Reshaping a minibinder against a MaoC-like protein

The starting design is a helical minibinder of 94 residues, modelled against a MaoC-like domain-containing protein from the Parcubacteria group. It sits on a surface made mostly of loops, with its third and fourth helices supplying most of the contact.

Target sequence: MRYHGRYFEEFTQGQEFSPPPFSISKREMEEFGRLTGDQNPLHTDAEFCRTEGLFRLPVVHGMATLSFAMGLADKAGVFRGTCLAFAGAQVRFLAPVYPGYALWAKLTVQEVVDLKDKPYGLVNFHLVVEDATKRVLEATLGILVARRAAALKMGKGPDDPAPPRTDMPMWGHAMTGDPT

Starting binder sequence: DKEFDKNFKKFIKLFEKNQNSKGSISKKVFAKIILKLFKKVKGDSVDPKKIKRMFSEWFDVKTGGKSEMSKETFAEILGNLLAGILADVELANQ

Predicted complex (target, then binder):
Amino acid sequence: MRYHGRYFEEFTQGQEFSPPPFSISKREMEEFGRLTGDQNPLHTDAEFCRTEGLFRLPVVHGMATLSFAMGLADKAGVFRGTCLAFAGAQVRFLAPVYPGYALWAKLTVQEVVDLKDKPYGLVNFHLVVEDATKRVLEATLGILVARRAAALKMGKGPDDPAPPRTDMPMWGHAMTGDPT
Amino acid sequence: DKEFDKNFKKFIKLFEKNQNSKGSISKKVFAKIILKLFKKVKGDSVDPKKIKRMFSEWFDVKTGGKSEMSKETFAEILGNLLAGILADVELANQ
């Protein structure tokens, strides 16, 4: 399997990535609920939604929308094989997402943080997900991205399968960009 | 419900009026039909150019890049879109 993700040195502030539009089907929504155990009637019960809920239809899990958008960005090759860890996320859910609704994601490089002596750098992304008429989700995502030189030293080029790294720093440090 | 059924039937008929000999529609026809749906249900607040562009992109995804869309694929898109638009309009009227 070949990986075509960008190395840290290949990201610059203001770069935009717009994968193809997607949707989350009713079946996918139901599978996400089973997999995660989130069977809240907000997502599962049309009668509840109509009589007691804020929305008139069951809505897609906000976390599913985020997960599908990030999976699509990865499939588009933004950081496949070069993403070493997700260092943090801040998410706002702005509007309901209905099953089968067409969604558009845009990922923008908000900040590139050089972690000096680390074999990786920090890329802070801004994610927007929209339907045809409005924003439905907004997020800031910190990702630790491999440096080209460090990946080549370990014999893991962009075309080789990359094993998970086990020497990652603790969560929290990467989001600040603090030097040691 | 009655509003969903009325619009679903209307836009299926619009598909049928515009289908080719294979029972399919082009990207341009699809985008025009979808714009009519948004205007009818959401009113004048929609941006026609944006809707046409966005659903031309969606056409490519749903057809796998083919030049034509089947009635079955259109009906699936229509059903999902109608349900959500009607729910959005009801939510906005609270």

The binder's third helix lies across target Pro21, Trp104 and Ala132. Its fourth runs past target Arg56, Tyr98 and Tyr101, while its second reaches the target loop around Thr133. Every structure here is computed, and every gain, loss or lack of change is likewise an estimate, not a measurement. Each step makes one or more replacements in the baseline, the best binder so far.

1. What does arginine in place of Met54 do? The methionine, on the third helix, rests against target Trp104 and Ala132. This variant is predicted to bind more tightly and becomes the baseline. Arginine stays against Trp104, forms a salt bridge with target Glu130 and hydrogen-bonds to the backbone of target Asp131. Its long stem probably stands in for methionine while its positive tip suits the nearby acid.

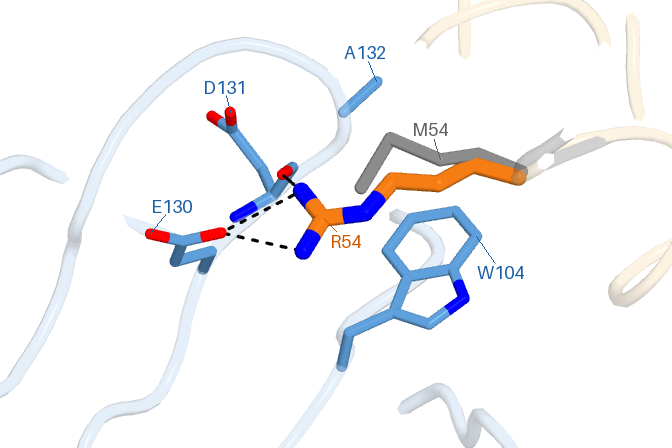
Arginine (orange) in place of Met54 (gray), with target Trp104, Glu130, Asp131 and Ala132 in blue. Throughout, dashed lines are the polar contacts of just the one model drawn; only those that persist from model to model count as bonds in the text.

2. How does valine in place of Glu57 fare? This third-helix glutamate touches target Pro21 and hydrogen-bonds to target Trp104. Predicted binding is reduced, so glutamate stays. Valine still meets Pro21, but its side chain cannot make the hydrogen bond, which likely explains the loss.

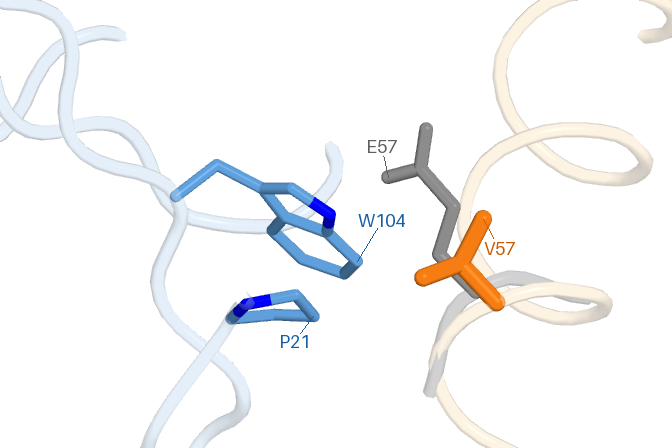
Valine in place of Glu57, beside target Pro21 and Trp104.

3. What happens with tyrosine in place of Phe38 and glutamate in place of Leu81? Phe38, on the second helix, contacts target Ala132 and Thr133, and Leu81, on the fourth, leans on target Tyr101. The pair is expected to help, and both are carried forward. The new residues keep those contacts, and Glu81 adds a hydrogen bond to the backbone of target Ala102. That bond is a plausible contributor, though this step cannot separate the replacements.

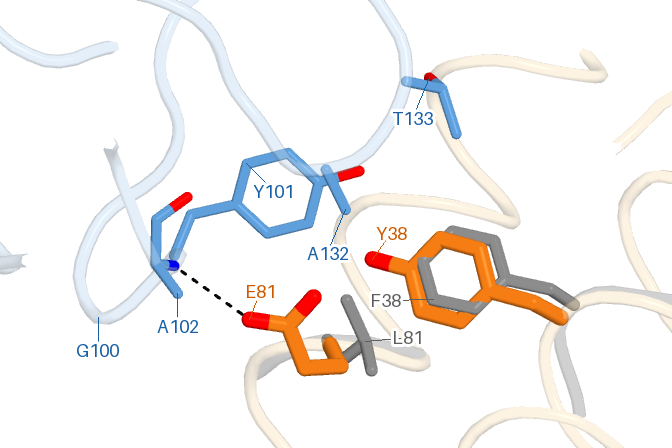
Tyrosine in place of Phe38 and glutamate in place of Leu81, with target Tyr101, Ala102, Ala132 and Thr133.

4. What about tyrosine in place of Ile85 and methionine in place of Leu91? On the fourth helix, Ile85 meets target Tyr101, and Leu91 meets target Phe55 and Pro96. The variant is predicted to bind more weakly and is dropped. Tyrosine only grazes Tyr101, and methionine keeps Phe55 but loses Pro96. A poorer fit at either position could be responsible.

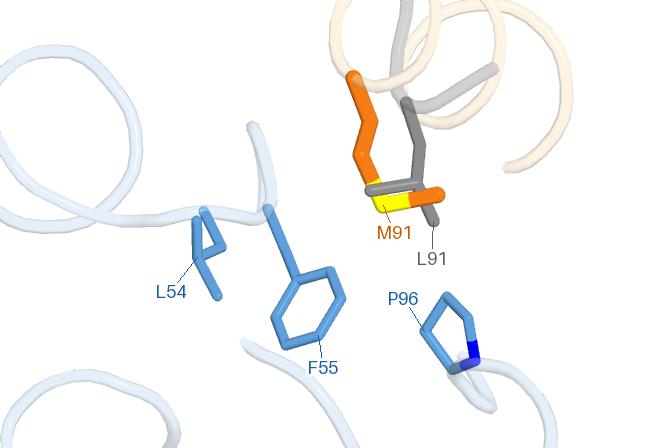
Methionine in place of Leu91, near target Leu54, Phe55 and Pro96.

5. What is the effect of asparagine in place of Gln94? The glutamine ends the binder chain and just brushes target Leu54 and Arg56. Predicted binding is essentially unchanged, and the baseline stands. Asparagine makes no lasting contact, but there seems to be little here to lose.

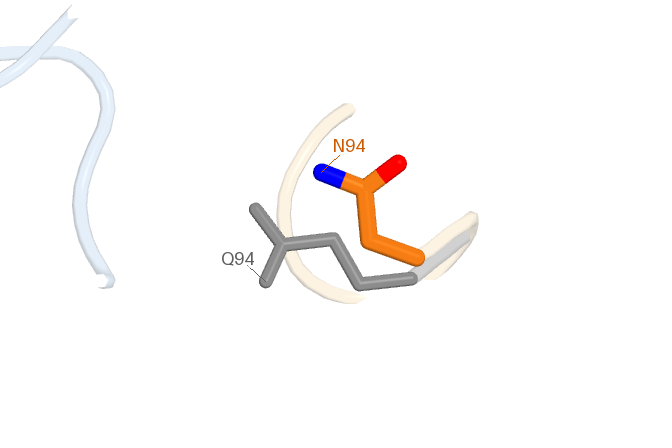
Asparagine in place of Gln94, with the old binder overlaid on the new pose and no target residue near enough to draw.

6. What follows from arginine in place of Lys42 and lysine in place of Arg54? Lys42, on the second helix, hydrogen-bonds to target Thr133 near the like-charged target Lys134, while Arg54 engages target Trp104, Glu130 and Asp131. Predicted binding stays about level, and neither is kept. Arg42 retains the bond to Thr133, and Lys54 retains the ring contact, salt bridge and backbone bond. Preserving the charges apparently preserves the main interactions.

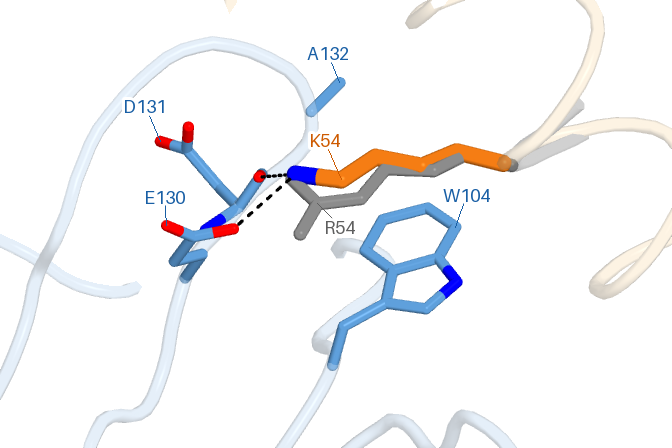
Lysine in place of Arg54, with target Trp104, Glu130, Asp131 and Ala132.

7. How do arginine in place of Lys50 and alanine in place of Leu91 fare? Lys50, on the third helix, forms a salt bridge with target Glu130, and Leu91 touches target Phe55 and Pro96. The pair is expected to be neutral and is not adopted. Arginine keeps the bridge and also reaches target Thr133 and the Ala132 backbone, while alanine gives up the leucine's contacts. A gain may offset a loss, or both may matter little.

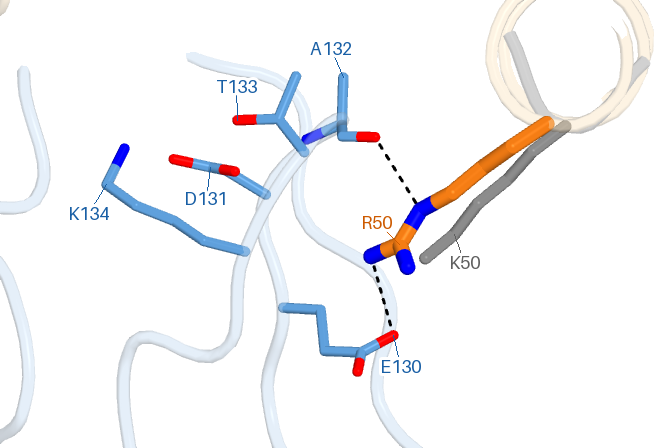
Arginine in place of Lys50, beside the target stretch from Glu130 to Lys134.

8. What do phenylalanine in place of Val41 and tyrosine in place of Trp58 do? Val41, on the second helix, has no consistent target partner, while Trp58, on the third, covers target Pro21, Phe22, Ser23 and Ala102. Predicted binding is improved, and both join the baseline. Tyr58 stays against Pro21 and Ala102 and hydrogen-bonds to Ser23, and binder Tyr38 gains a hydrogen bond to target Tyr101. A smaller ring with a hydroxyl may suit this partly polar patch. Phe41 does not engage the target, but it could contribute from within the binder.

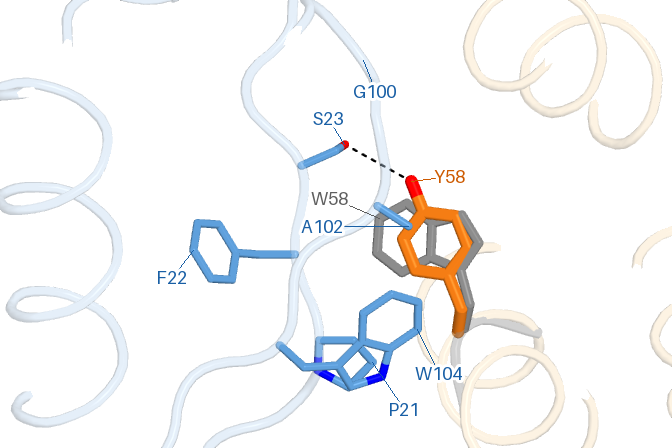
Tyrosine in place of Trp58, with target Pro21, Phe22, Ser23 and Ala102.

9. What happens with asparagine in place of Lys42? The lysine now rests on target Thr133, close to target Lys134. No real change in binding is predicted, so lysine remains. The shorter asparagine only skims Thr133 but removes a like charge, and these effects may be small or may cancel.

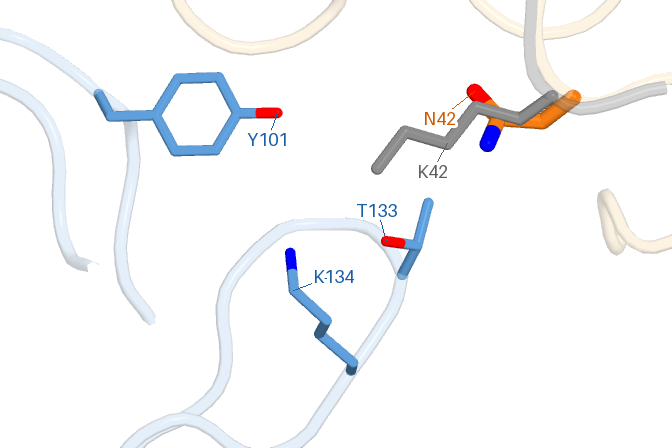
Asparagine in place of Lys42, with target Tyr101, Thr133 and Lys134.

10. What does lysine in place of Arg54 do alone? The arginine lies against target Trp104 and bonds to target Glu130 and the Asp131 backbone. Predicted binding is about the same, and arginine stays. Lysine reproduces these interactions, although binder Lys50 loses its own bridge to Glu130. Either long, positive side chain appears to serve.

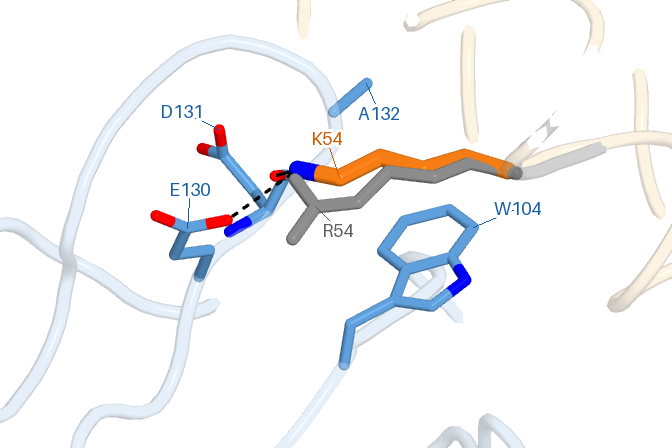
Lysine in place of Arg54, among target Trp104, Glu130, Asp131 and Ala132.

11. What about alanine in place of Asp1 and threonine in place of Asp88? Asp1, at the chain's start, grazes target Arg56. Asp88, on the fourth helix, hydrogen-bonds to target Tyr98 and forms a salt bridge with target Lys134. The combination is expected to hurt and is set aside. Alanine makes no regular contact, and threonine loses both the bond and the bridge. Position 88 is the likelier cause, given how little Asp1 touches.

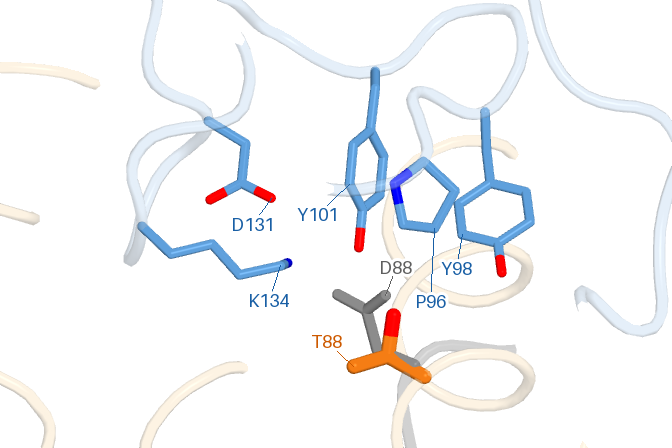
Threonine in place of Asp88, with target Tyr98, Tyr101, Asp131 and Lys134.

12. What comes of isoleucine in place of Tyr38 and glutamine in place of Asn80? Tyr38 hydrogen-bonds to target Tyr101 and contacts target Ala132 and Thr133, while Asn80, on the fourth helix, sits against target Gly100. This design is predicted to bind more weakly, and the baseline holds. Glutamine still meets Gly100, but isoleucine loses the hydrogen bond and scarcely reaches Ala132 and Thr133. That points toward the missing tyrosine without isolating it.

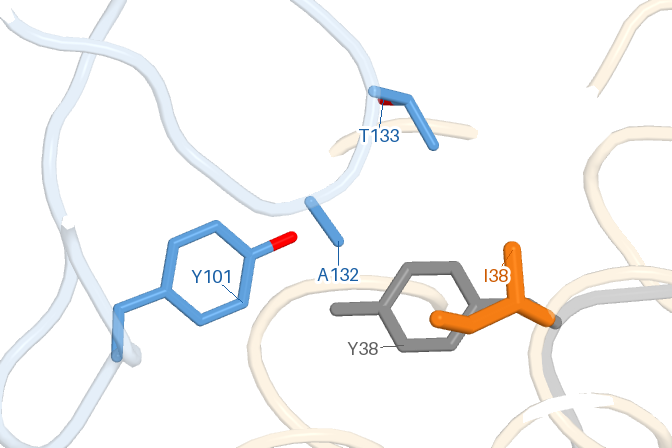
Isoleucine in place of Tyr38, with target Tyr101, Ala132 and Thr133.

13. How does valine in place of Glu81 fare? The glutamate lies along target Tyr101 and bonds to the target's Ala102 backbone. Predicted binding is reduced, so glutamate is retained. Valine loses that bond and hardly reaches Tyr101, and binder Tyr38's bond to Tyr101 also disappears. The position seems to need both length and a hydrogen-bond acceptor.

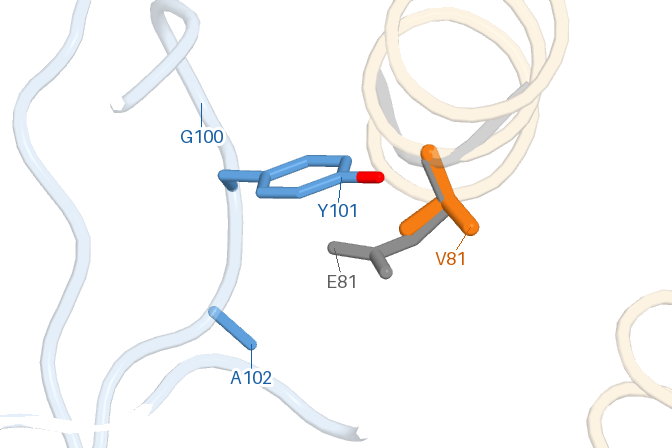
Valine in place of Glu81, beside target Gly100, Tyr101 and Ala102.

14. What do proline in place of Arg54 and alanine in place of Glu81 do? Arg54 engages target Trp104, Glu130 and Asp131, and Glu81 engages target Tyr101 and Ala102. The variant is predicted to bind far more weakly and is discarded. Proline stays with Trp104, but the salt bridge and the bonds to Asp131 and Ala102 vanish, as does binder Lys50's bridge to Glu130. Losing polar anchors on both helices probably explains much of this, and proline may also strain its helix.

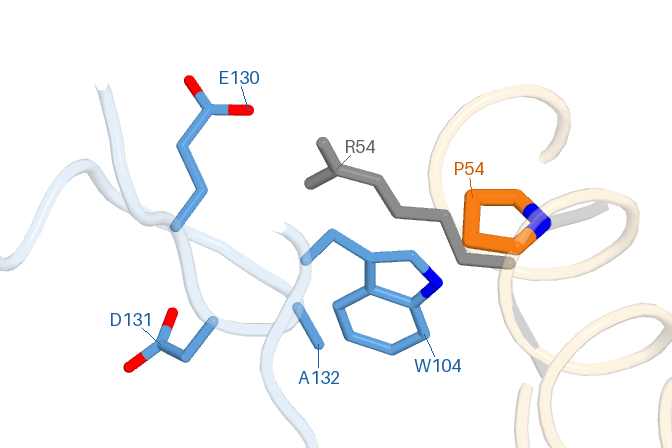
Proline in place of Arg54, with target Trp104, Glu130, Asp131 and Ala132.

15. What is the effect of arginine in place of Glu90? This fourth-helix glutamate forms a salt bridge with target Arg56. Predicted binding is roughly unchanged, and glutamate stays. Arginine still lies against Arg56, now pairing like charges. The contacts do not explain why the reversal is tolerated.

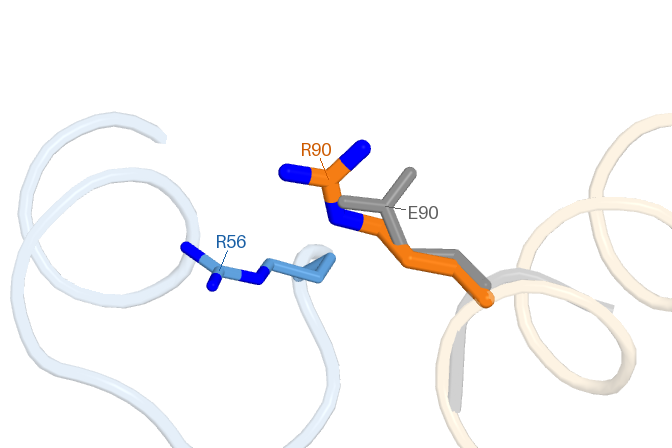
Arginine in place of Glu90, next to target Arg56.

16. What happens with valine in place of Asp88 and glutamine in place of Glu90? Asp88 bonds to target Tyr98 and Lys134, and Glu90 to target Arg56. Together they are expected to hurt, and neither is kept. Glutamine hydrogen-bonds to Arg56, while valine loses the aspartate's polar links. Since position 90 tolerates even a reversed charge, the cost probably lies at 88.

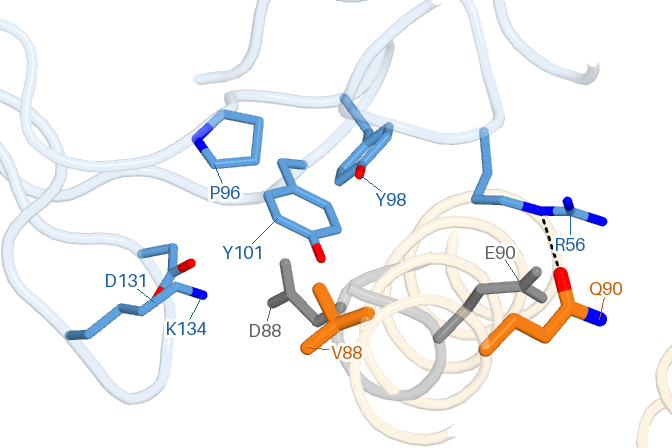
Valine in place of Asp88 and glutamine in place of Glu90, with target Arg56, Tyr98, Tyr101 and Lys134.

17. What about serine in place of Phe55 and phenylalanine in place of Ile85? The binder's Phe55, on the third helix, nestles against target Ala102, Trp104 and Ala132, and Ile85 touches target Tyr101. Predicted binding is greatly reduced, and the baseline stands. Serine falls out of contact, and Phe85 only brushes Tyr101. Uncovering a hydrophobic patch is likely costly, though a poorly fitting ring at 85 may share the blame.

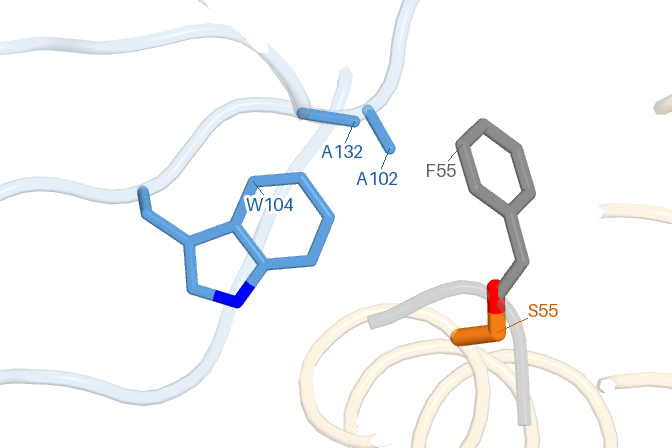
Serine in place of binder Phe55, with target Ala102, Trp104 and Ala132.

The best design is the baseline from step 8, carrying Tyr38, Phe41, Arg54, Tyr58 and Glu81. It is predicted to bind far more tightly than the start, and its interface is modelled with confidence.

Final binder sequence: DKEFDKNFKKFIKLFEKNQNSKGSISKKVFAKIILKLYKKFKGDSVDPKKIKRRFSEYFDVKTGGKSEMSKETFAEILGNELAGILADVELANQ

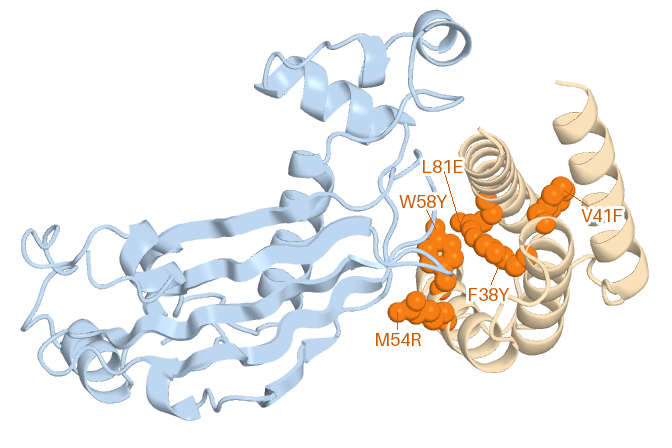
The final complex, with the target pale blue, the binder pale orange and side chains that differ from the start as orange spheres.

For this target, the predictions favor hydrophobic contact supported by well-placed polar groups. The clearest evidence, from single replacements, supports a long, positive side chain at binder position 54 facing target Glu130, and glutamates at 57 and 81 that hydrogen-bond to target Trp104 and the Ala102 backbone.

Paired replacements suggest, less certainly, keeping binder Phe55 over target Ala102, Trp104 and Ala132, and binder Asp88 beside target Tyr98 and Lys134. They also favor tyrosines at 38 and 58, reaching target Tyr101 and Ser23 respectively. Binder positions 42, 90 and 94 tolerate the replacements tried. The predictions argue against valine at 57 or 81 and, with the same caution about pairs, against proline at 54, a small polar residue at 55, an aromatic ring at 85 and loss of the acid at 88.